# Side-chain swaps in a nanobody against a DUF2987 protein

The starting design was a 112-residue nanobody (VHH), modelled against the helices and strands of a DUF2987 domain-containing protein from a Gammaproteobacteria bacterium.

Target sequence, possibly one domain of the protein: MLVIVAAQSTASEGREIEYEEINTVQSAVSQSKSPLIDGRFKLEILSKEISYDEIKIWIVEGDQILKEILIDTTNGRIKLPLFEEARAKQLALRLNQDKEALVLNFNAHIKSPSSTEMPYRDLFFLIEDINKVTKKLAGAMYLFAPKMRSLKFRFDQPATIEIPANKKKYLYETDTDLVIEVKSSSRLMKENPSVNFSVIPISIVAID

Starting nanobody: EVQLVESGGGLVQAGGSLRLSCVASGITLSLIFMAWYRQPPGNERDWVATILFSIINYADSVKGRFTVSRDNAKNTLYLQMNSLEPEDTATYYCWDGPRFIWGQGTLVTVSS

The predicted pose of the binder on its target:
Amino acid sequence: MLVIVAAQSTASEGREIEYEEINTVQSAVSQSKSPLIDGRFKLEILSKEISYDEIKIWIVEGDQILKEILIDTTNGRIKLPLFEEARAKQLALRLNQDKEALVLNFNAHIKSPSSTEMPYRDLFFLIEDINKVTKKLAGAMYLFAPKMRSLKFRFDQPATIEIPANKKKYLYETDTDLVIEVKSSSRLMKENPSVNFSVIPISIVAID
Amino acid sequence: EVQLVESGGGLVQAGGSLRLSCVASGITLSLIFMAWYRQPPGNERDWVATILFSIINYADSVKGRFTVSRDNAKNTLYLQMNSLEPEDTATYYCWDGPRFIWGQGTLVTVSS
């Protein structure tokens, strides 16, 4: 029932997104080395007249429905597969709602650590990851894009970061804004010491 | 066909404020990587600000005076310009990185 009815319904309603657009942003994030990057597609409903239960989404090739994408109706999240570039150019994401009813949002979220201790590489690969995403999305304009070199940690209370490296123990303390900034070190990337937080930071961002 | 249209430019006295808008049409995927550039009369195009996901960076010459924001529901990127100086006189362009497209520009003139 869903297969046949959905195909007829989508032919007369909604809109399409070129899958190449989806594939580009997903590919850029999917190559990340840090476990803290979480790429998420989420449907944001703009119209008060619809709910997630009324939204249908398909991967199509022309008029052919290849797959229905399931929606987590509690939060609007969807999982979209990554295709090879040539294949993605043949595909579209079809929705039974127009752009004025909802928007497909993509977010490359930097998660807070799940522990007060983690490997230096797991944390500082964020810098390489963000710079690679920027380069892929910017193309020729990457020449003018800022390049990330440091991580900025925000806390909800005074806090410390300690990195007990082989030759020196590095200690960082929050400033008056409850922030710690730490520049990436190629030597520490090779050594991969532990990074110890006194408390888990509430946010992490890559900065120049 | 995807298009970017800037608006909100005009003539303003030094010390004044303007808010520029960049409306994207023909897209459904949220604005992810956008930038503002400006081209002063007779000069090369200069970078002003970049927004990549939640990360915003500004050129040193505008830090503290300009603010970028985004409204995904309206497919709109904003540039709030405060404490404008005559040196800010330029045509302002928005740019979409993943699609490699430019807007047509909106002229800002700051008089002393």

Every structure and outcome here is a prediction, with no binding experiment behind it. Numbering runs sequentially along each chain, without an antibody scheme.

In the binder's CDR1 loop, L29 rested against target E21, F41 and L104, while S30 hydrogen-bonded to a target strand. CDR2 placed F53 against target F106, A108 and V133, and R99 in CDR3 formed a salt bridge with target E21. Each mutant was compared with the parent sequence, meaning the best design up to that point.

## I32->E + L52->K + N57->H

This mutant ranked far lower than the start and had no reliable pose. Binder I32 had contacted target V25 and F106, while L52 and N57 in CDR2 had met target T134 and P146. Burying new charges was a plausible cost, though no swap could be blamed individually.

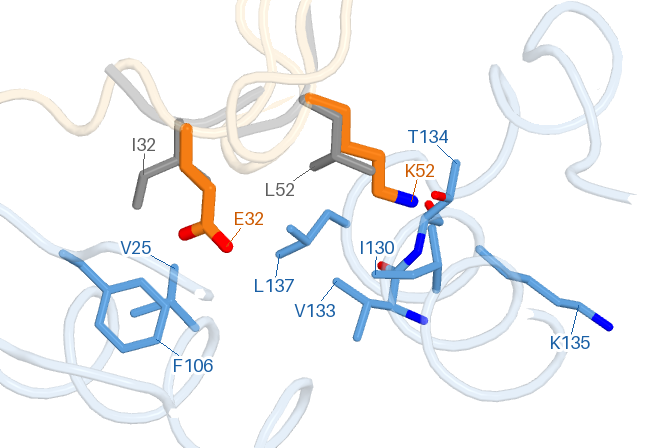
Binder I32->E + L52->K overlaid on the parent pose near target V25, F106 and T134, with old side chains gray, new ones orange and target residues blue. Throughout, dashed lines are the polar contacts of just the one model drawn; the text goes by what most predictions agree on, which may be fewer bonds.

## L29->F + S54->E + F100->H

These swaps ranked higher, and all three entered the parent sequence. Binder F29 kept leucine's partners, added target I17, I22 and F106, and hydrogen-bonded through its backbone to target E21. The larger ring probably filled this hydrophobic patch more completely.

In CDR2, E54 only grazed target N107, A108 and H109. In CDR3, H100 stayed against target A138 but gave up G139.

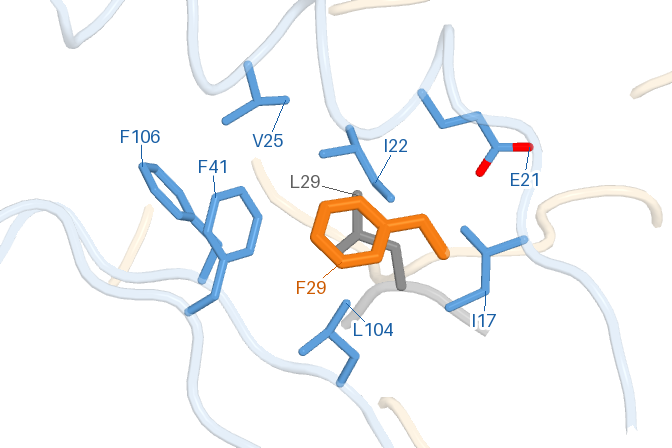
Binder L29->F among target I17, E21, I22, F41, L104 and F106.

## F29->L

Restoring leucine ranked lower, so phenylalanine stayed. The smaller side chain no longer reached target I17, I22 or F106, and hydrogen bonds gained by its neighbours evidently did not compensate. Because binder E54 and H100 remained in place, this reversal showed that F29 helped in its own right.

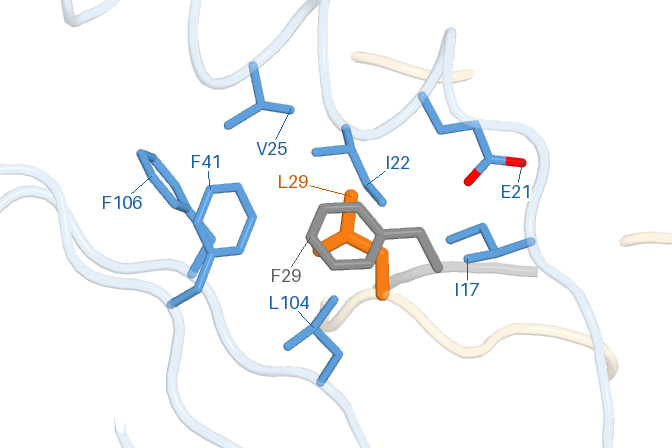
Binder F29->L beside target I17, I22, F41 and F106.

## F33->R

Arginine at this CDR1 position ranked far lower. The phenyl ring had lain against target T134, L137 and A138, and the mutant could not be placed with confidence. That largely nonpolar helix face probably offered nothing to balance a buried positive charge.

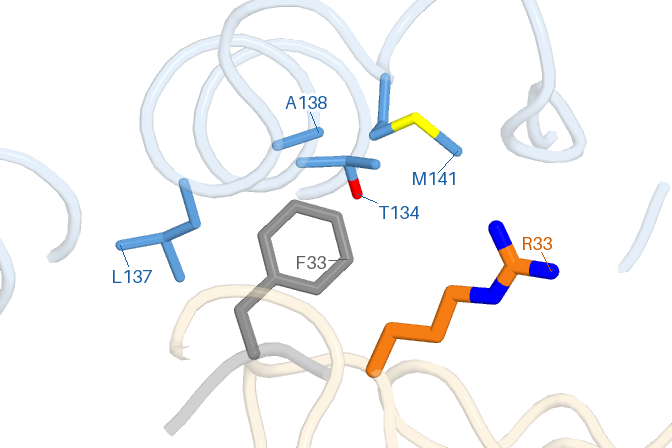
Binder F33->R with target T134, L137, A138 and M141.

## G97->R

This CDR3 swap also ranked far lower, leaving the pose uncertain. Binder G97 had only brushed target L137, but a glycine with little contact need not mark spare room. Arginine may have crowded the helix or disturbed a loop shape that depended on glycine's flexibility.

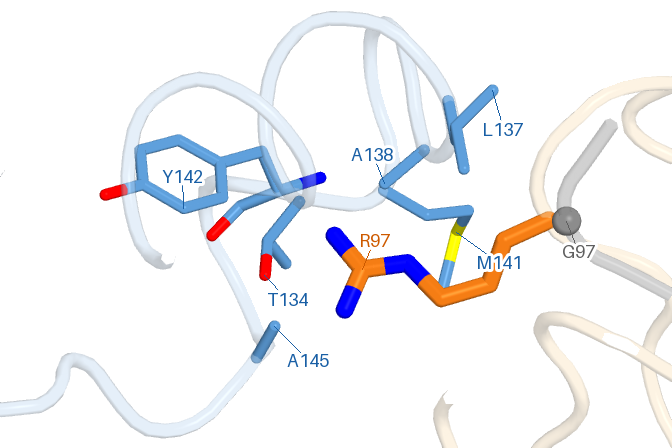
Binder G97->R overlaid on the parent pose near target L137, A138 and M141.

## T28->R

The mutant ranked far below the parent sequence, and no dependable pose emerged. In CDR1, T28 had touched target I17 and hydrogen-bonded to target E21 and the backbone of E18. Nearby glutamates might seem to invite arginine, but its long side chain probably could not reproduce threonine's close polar fit.

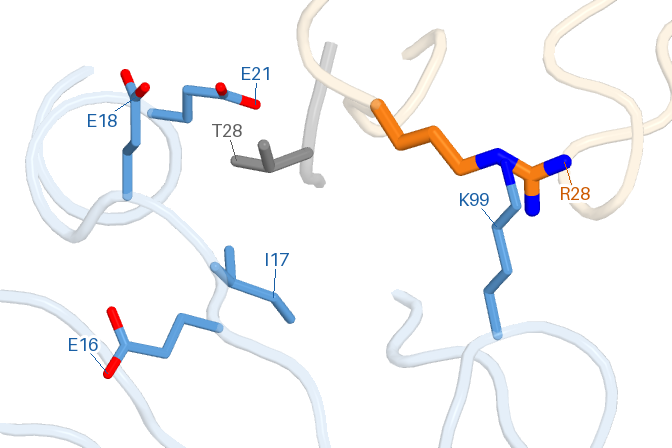
Binder T28->R overlaid on the parent pose near target E16, I17, E18 and E21.

## T28->K + S30->N + F33->D

Together, these CDR1 swaps ranked far lower and gave no convincing placement. They replaced the hydrogen-bonding threonine, the serine bonded to the backbone of target L104, and the ring against target T134, L137 and A138. Any of these changes could have contributed.

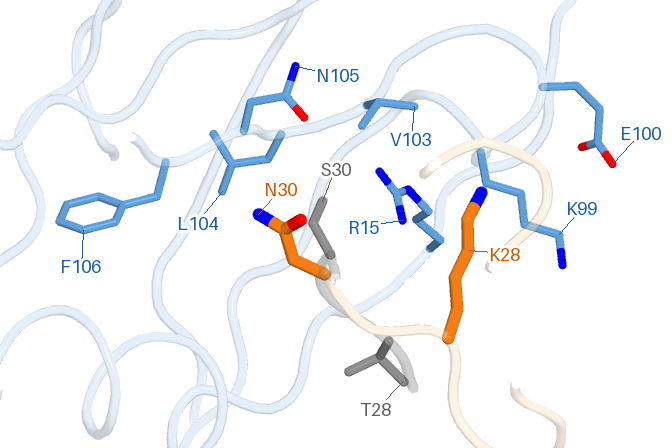
Binder T28->K + S30->N overlaid on the parent pose near target R15, L104 and N105.

## F33->Y

Tyrosine ranked higher and was carried forward. Binder Y33 met target T134, L137 and A138 just as phenylalanine had, so the contacts did not explain the gain. Set beside the arginine result, it suggested that this helix face suited an uncharged aromatic ring and had room for a hydroxyl.

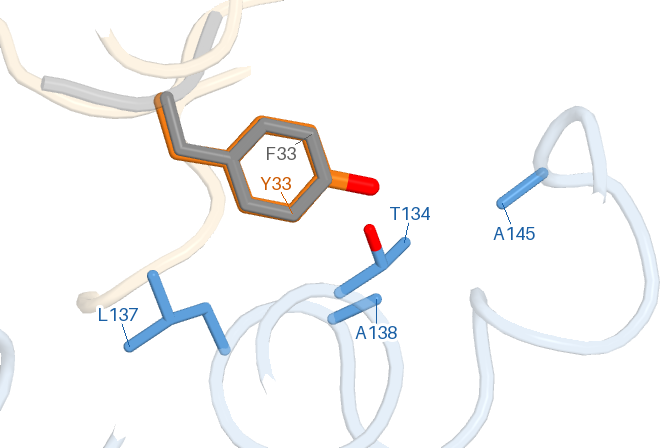
Binder F33->Y beside target T134, L137, A138 and A145.

## T28->L

With leucine here, the design ranked far lower. Binder L28 touched target R15, E16, I17 and K99 and made a backbone hydrogen bond with target L104, but the bonds to E18 and E21 disappeared. Leucine has no hydroxyl, and broader packing was apparently a poor trade for threonine's polar anchoring.

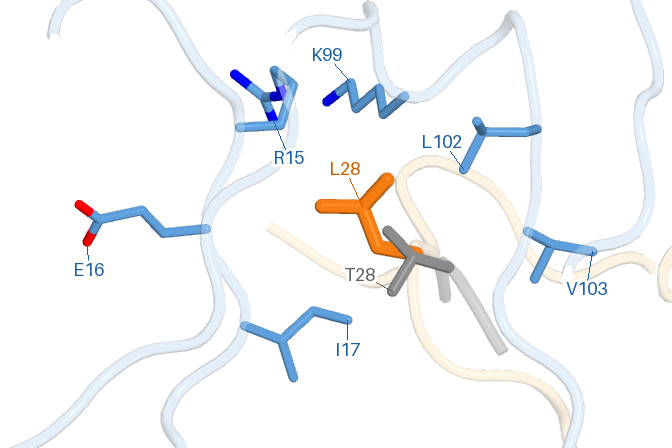
Binder T28->L near target R15, E16, I17 and K99, with the old binder overlaid on the new pose.

## P98->L

This CDR3 mutant ranked higher and became the parent sequence. Proline had made only glancing contact with target L137, whereas leucine settled against target V25. Binder H100 traded packing against target A138 for a hydrogen bond to the backbone of L137, and binder N57 lost contact with target P146. Greater hydrophobic reach, a backbone freed from proline's ring, or both may have helped.

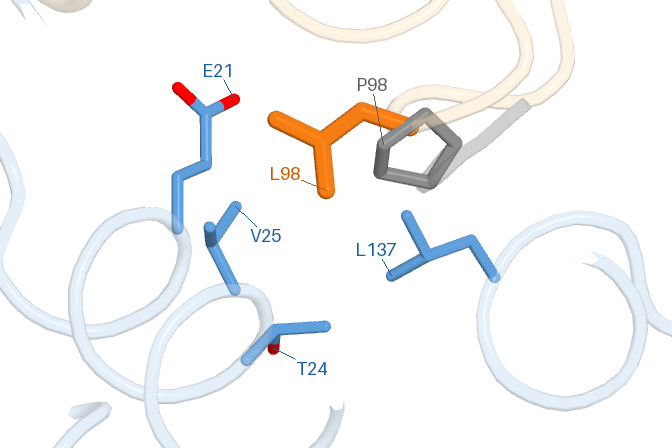
Binder P98->L among target E21, T24, V25 and L137.

## G97->L

Leucine at the neighbouring position ranked far lower. It scarcely reached target L137, while binder W95 lost target A138, binder W102 lost target M141, and the new hydrogen bond from binder H100 vanished. As both a charged and a nonpolar replacement had fared badly, bulk or backbone geometry seemed the likely problem.

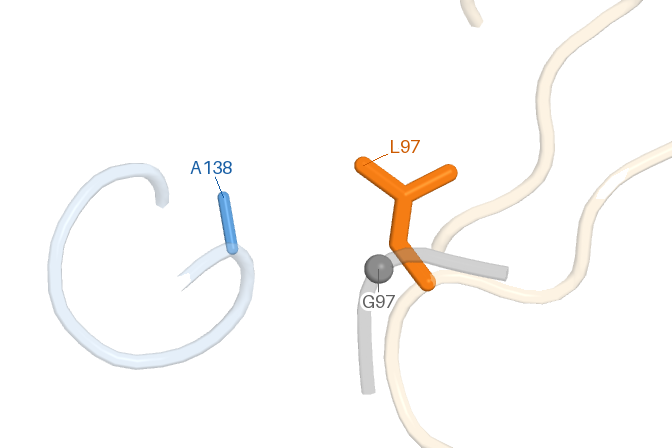
Binder G97->L next to target A138.

## S30->M + E54->H + N57->L

This combination ranked far lower, and the pose shifted. Binder M30 lay against target N105 and F106 but lacked serine's hydrogen bond to L104. Binder H54 met target I130, while L57 touched target P146 in place of asparagine's contact with M148 and hydrogen bond to the A206 backbone. Losing polar anchors may have let the binder slide, but the swaps were not tested separately.

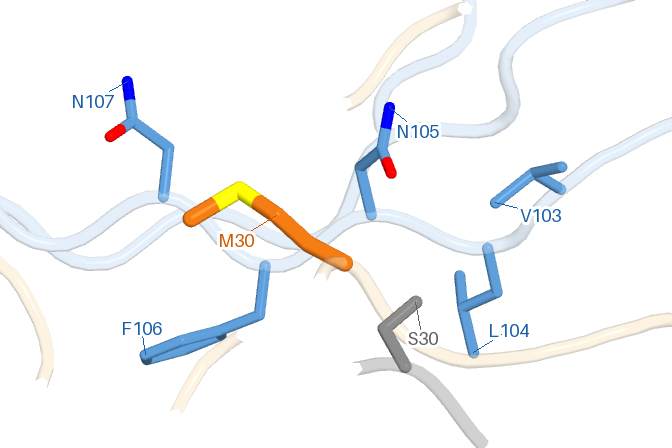
Binder S30->M alongside target V103 through N107.

## T28->N + F53->I + N57->T

The mutant ranked lower than the parent sequence. Binder F53 had reached target V25, V29 and V133, whereas isoleucine was confined to the strand at F106, N107 and A108. Binder N28 lost target I17 and hydrogen-bonded to the backbone of E16 instead of E18. Binder T57 kept target M148 but lost the bond to A206. Reduced hydrophobic coverage at position 53 was one possible cause among several.

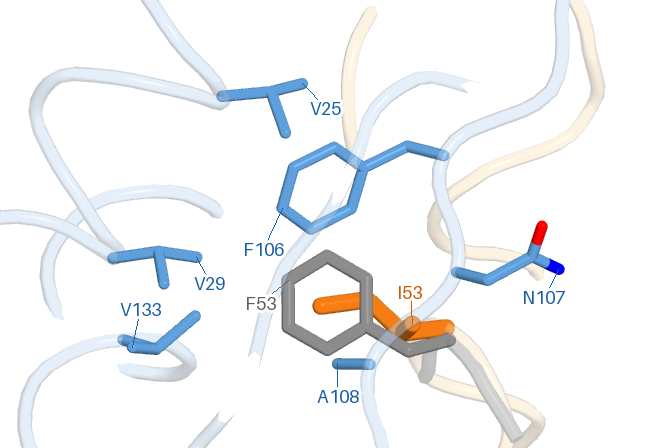
Binder F53->I among target V25, V29, F106, A108 and V133.

## I55->Y

This CDR2 swap ranked about level with the parent sequence and was not kept. Tyrosine retained target I130, added I110 and V205, and hydrogen-bonded to the backbone of A108. The extra contacts brought no clear gain, perhaps because taking the hydroxyl out of water offset them.

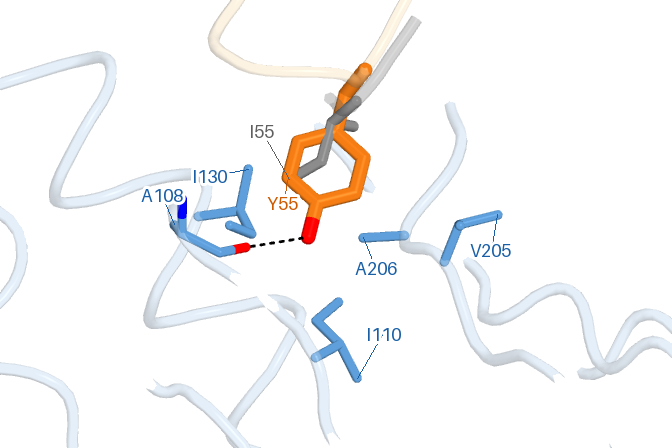
Binder I55->Y with target A108, I110, I130 and V205.

## F29->K + E54->D + N57->H

These swaps ranked far lower, with no trustworthy pose. Binder F29 had nestled among target I17, E21, I22, F41 and L104, a mostly hydrophobic setting likely to disfavor lysine despite the glutamate. The two CDR2 swaps, one removing the asparagine bonded to target A206, could also have mattered.

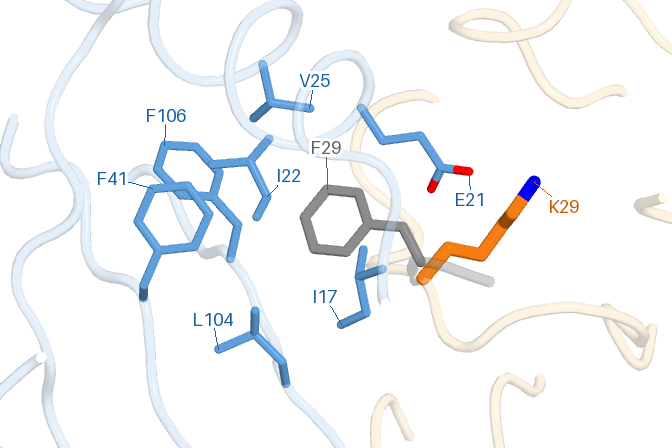
Binder F29->K among target I17, E21, I22, F41 and L104.

## N57->S

Serine ranked higher and joined the parent sequence. It gave up target M148 and the hydrogen bond to A206, resting against target P146 instead. Binder T50 also reached P146, and binder F29 gained target V25. A smaller side chain may have let CDR2 settle closer to the target loop. The other replacements at position 57 had all come with additional swaps, so they offered no clean comparison.

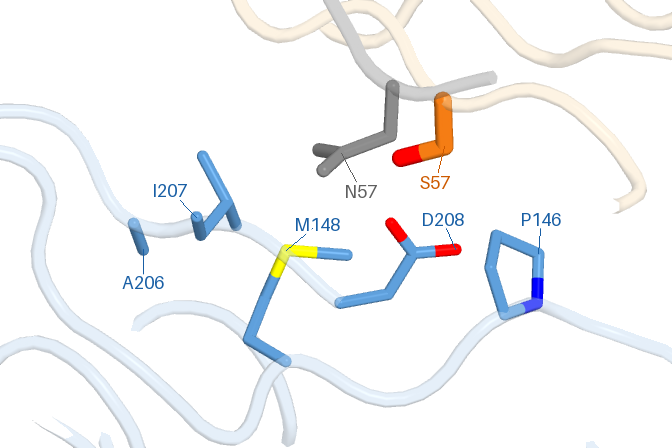
Binder N57->S near target P146, M148 and A206.

## R99->M

Methionine ranked far lower, and arginine stayed. The salt bridge to target E21 gave way to faint contact, and binder T28 and S30 lost hydrogen bonds to target R15, E18 and L104. Methionine is long but uncharged, which suggested that the charge pair mattered and perhaps also helped hold CDR1 in place.

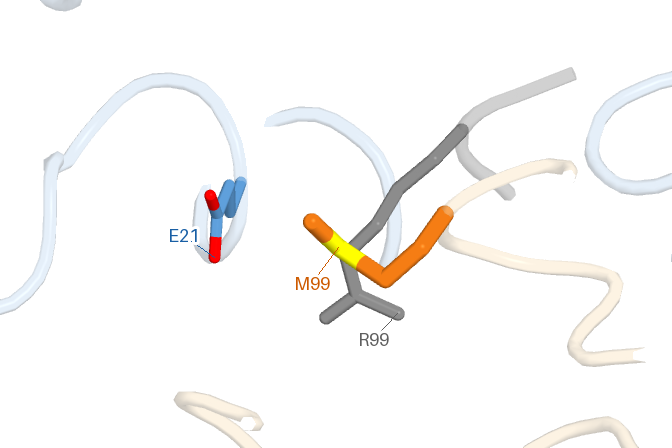
Binder R99->M opposite target E21.

## The resulting design

The best design carried L29->F + F33->Y + S54->E + N57->S + P98->L + F100->H. It ranked far higher than the start, and its interface was predicted with confidence.

Final nanobody: EVQLVESGGGLVQAGGSLRLSCVASGITFSLIYMAWYRQPPGNERDWVATILFEIISYADSVKGRFTVSRDNAKNTLYLQMNSLEPEDTATYYCWDGLRHIWGQGTLVTVSS

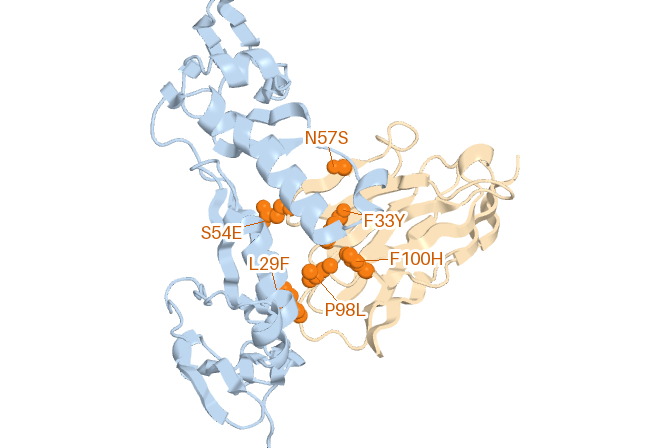
The whole final complex, with the target pale blue, the binder pale orange and side chains that differ from the start as orange spheres.

## What this target wants from a binder

The predictions favored aromatic rings on the target's hydrophobic patches: binder F29 against I17, I22 and L104, and binder Y33 against T134, L137 and A138. Binder F53 probably played a similar role against target V29, F106 and V133, though it was never changed alone. Leucine suited binder position 98 beside the target helix bearing T24 and V25, and a small serine suited position 57 beside target P146. Binder E54 and H100 were carried along without separate evidence of benefit.

Around this packing, the predictions favored keeping the polar anchors: a short hydrogen-bonding threonine at binder position 28, a positive R99 opposite target E21 and, less certainly, S30 against the backbone of target L104. They argued against putting charges on the hydrophobic patches, adding bulk at binder G97, or trading the polar anchors at 28 and 99 for nonpolar side chains.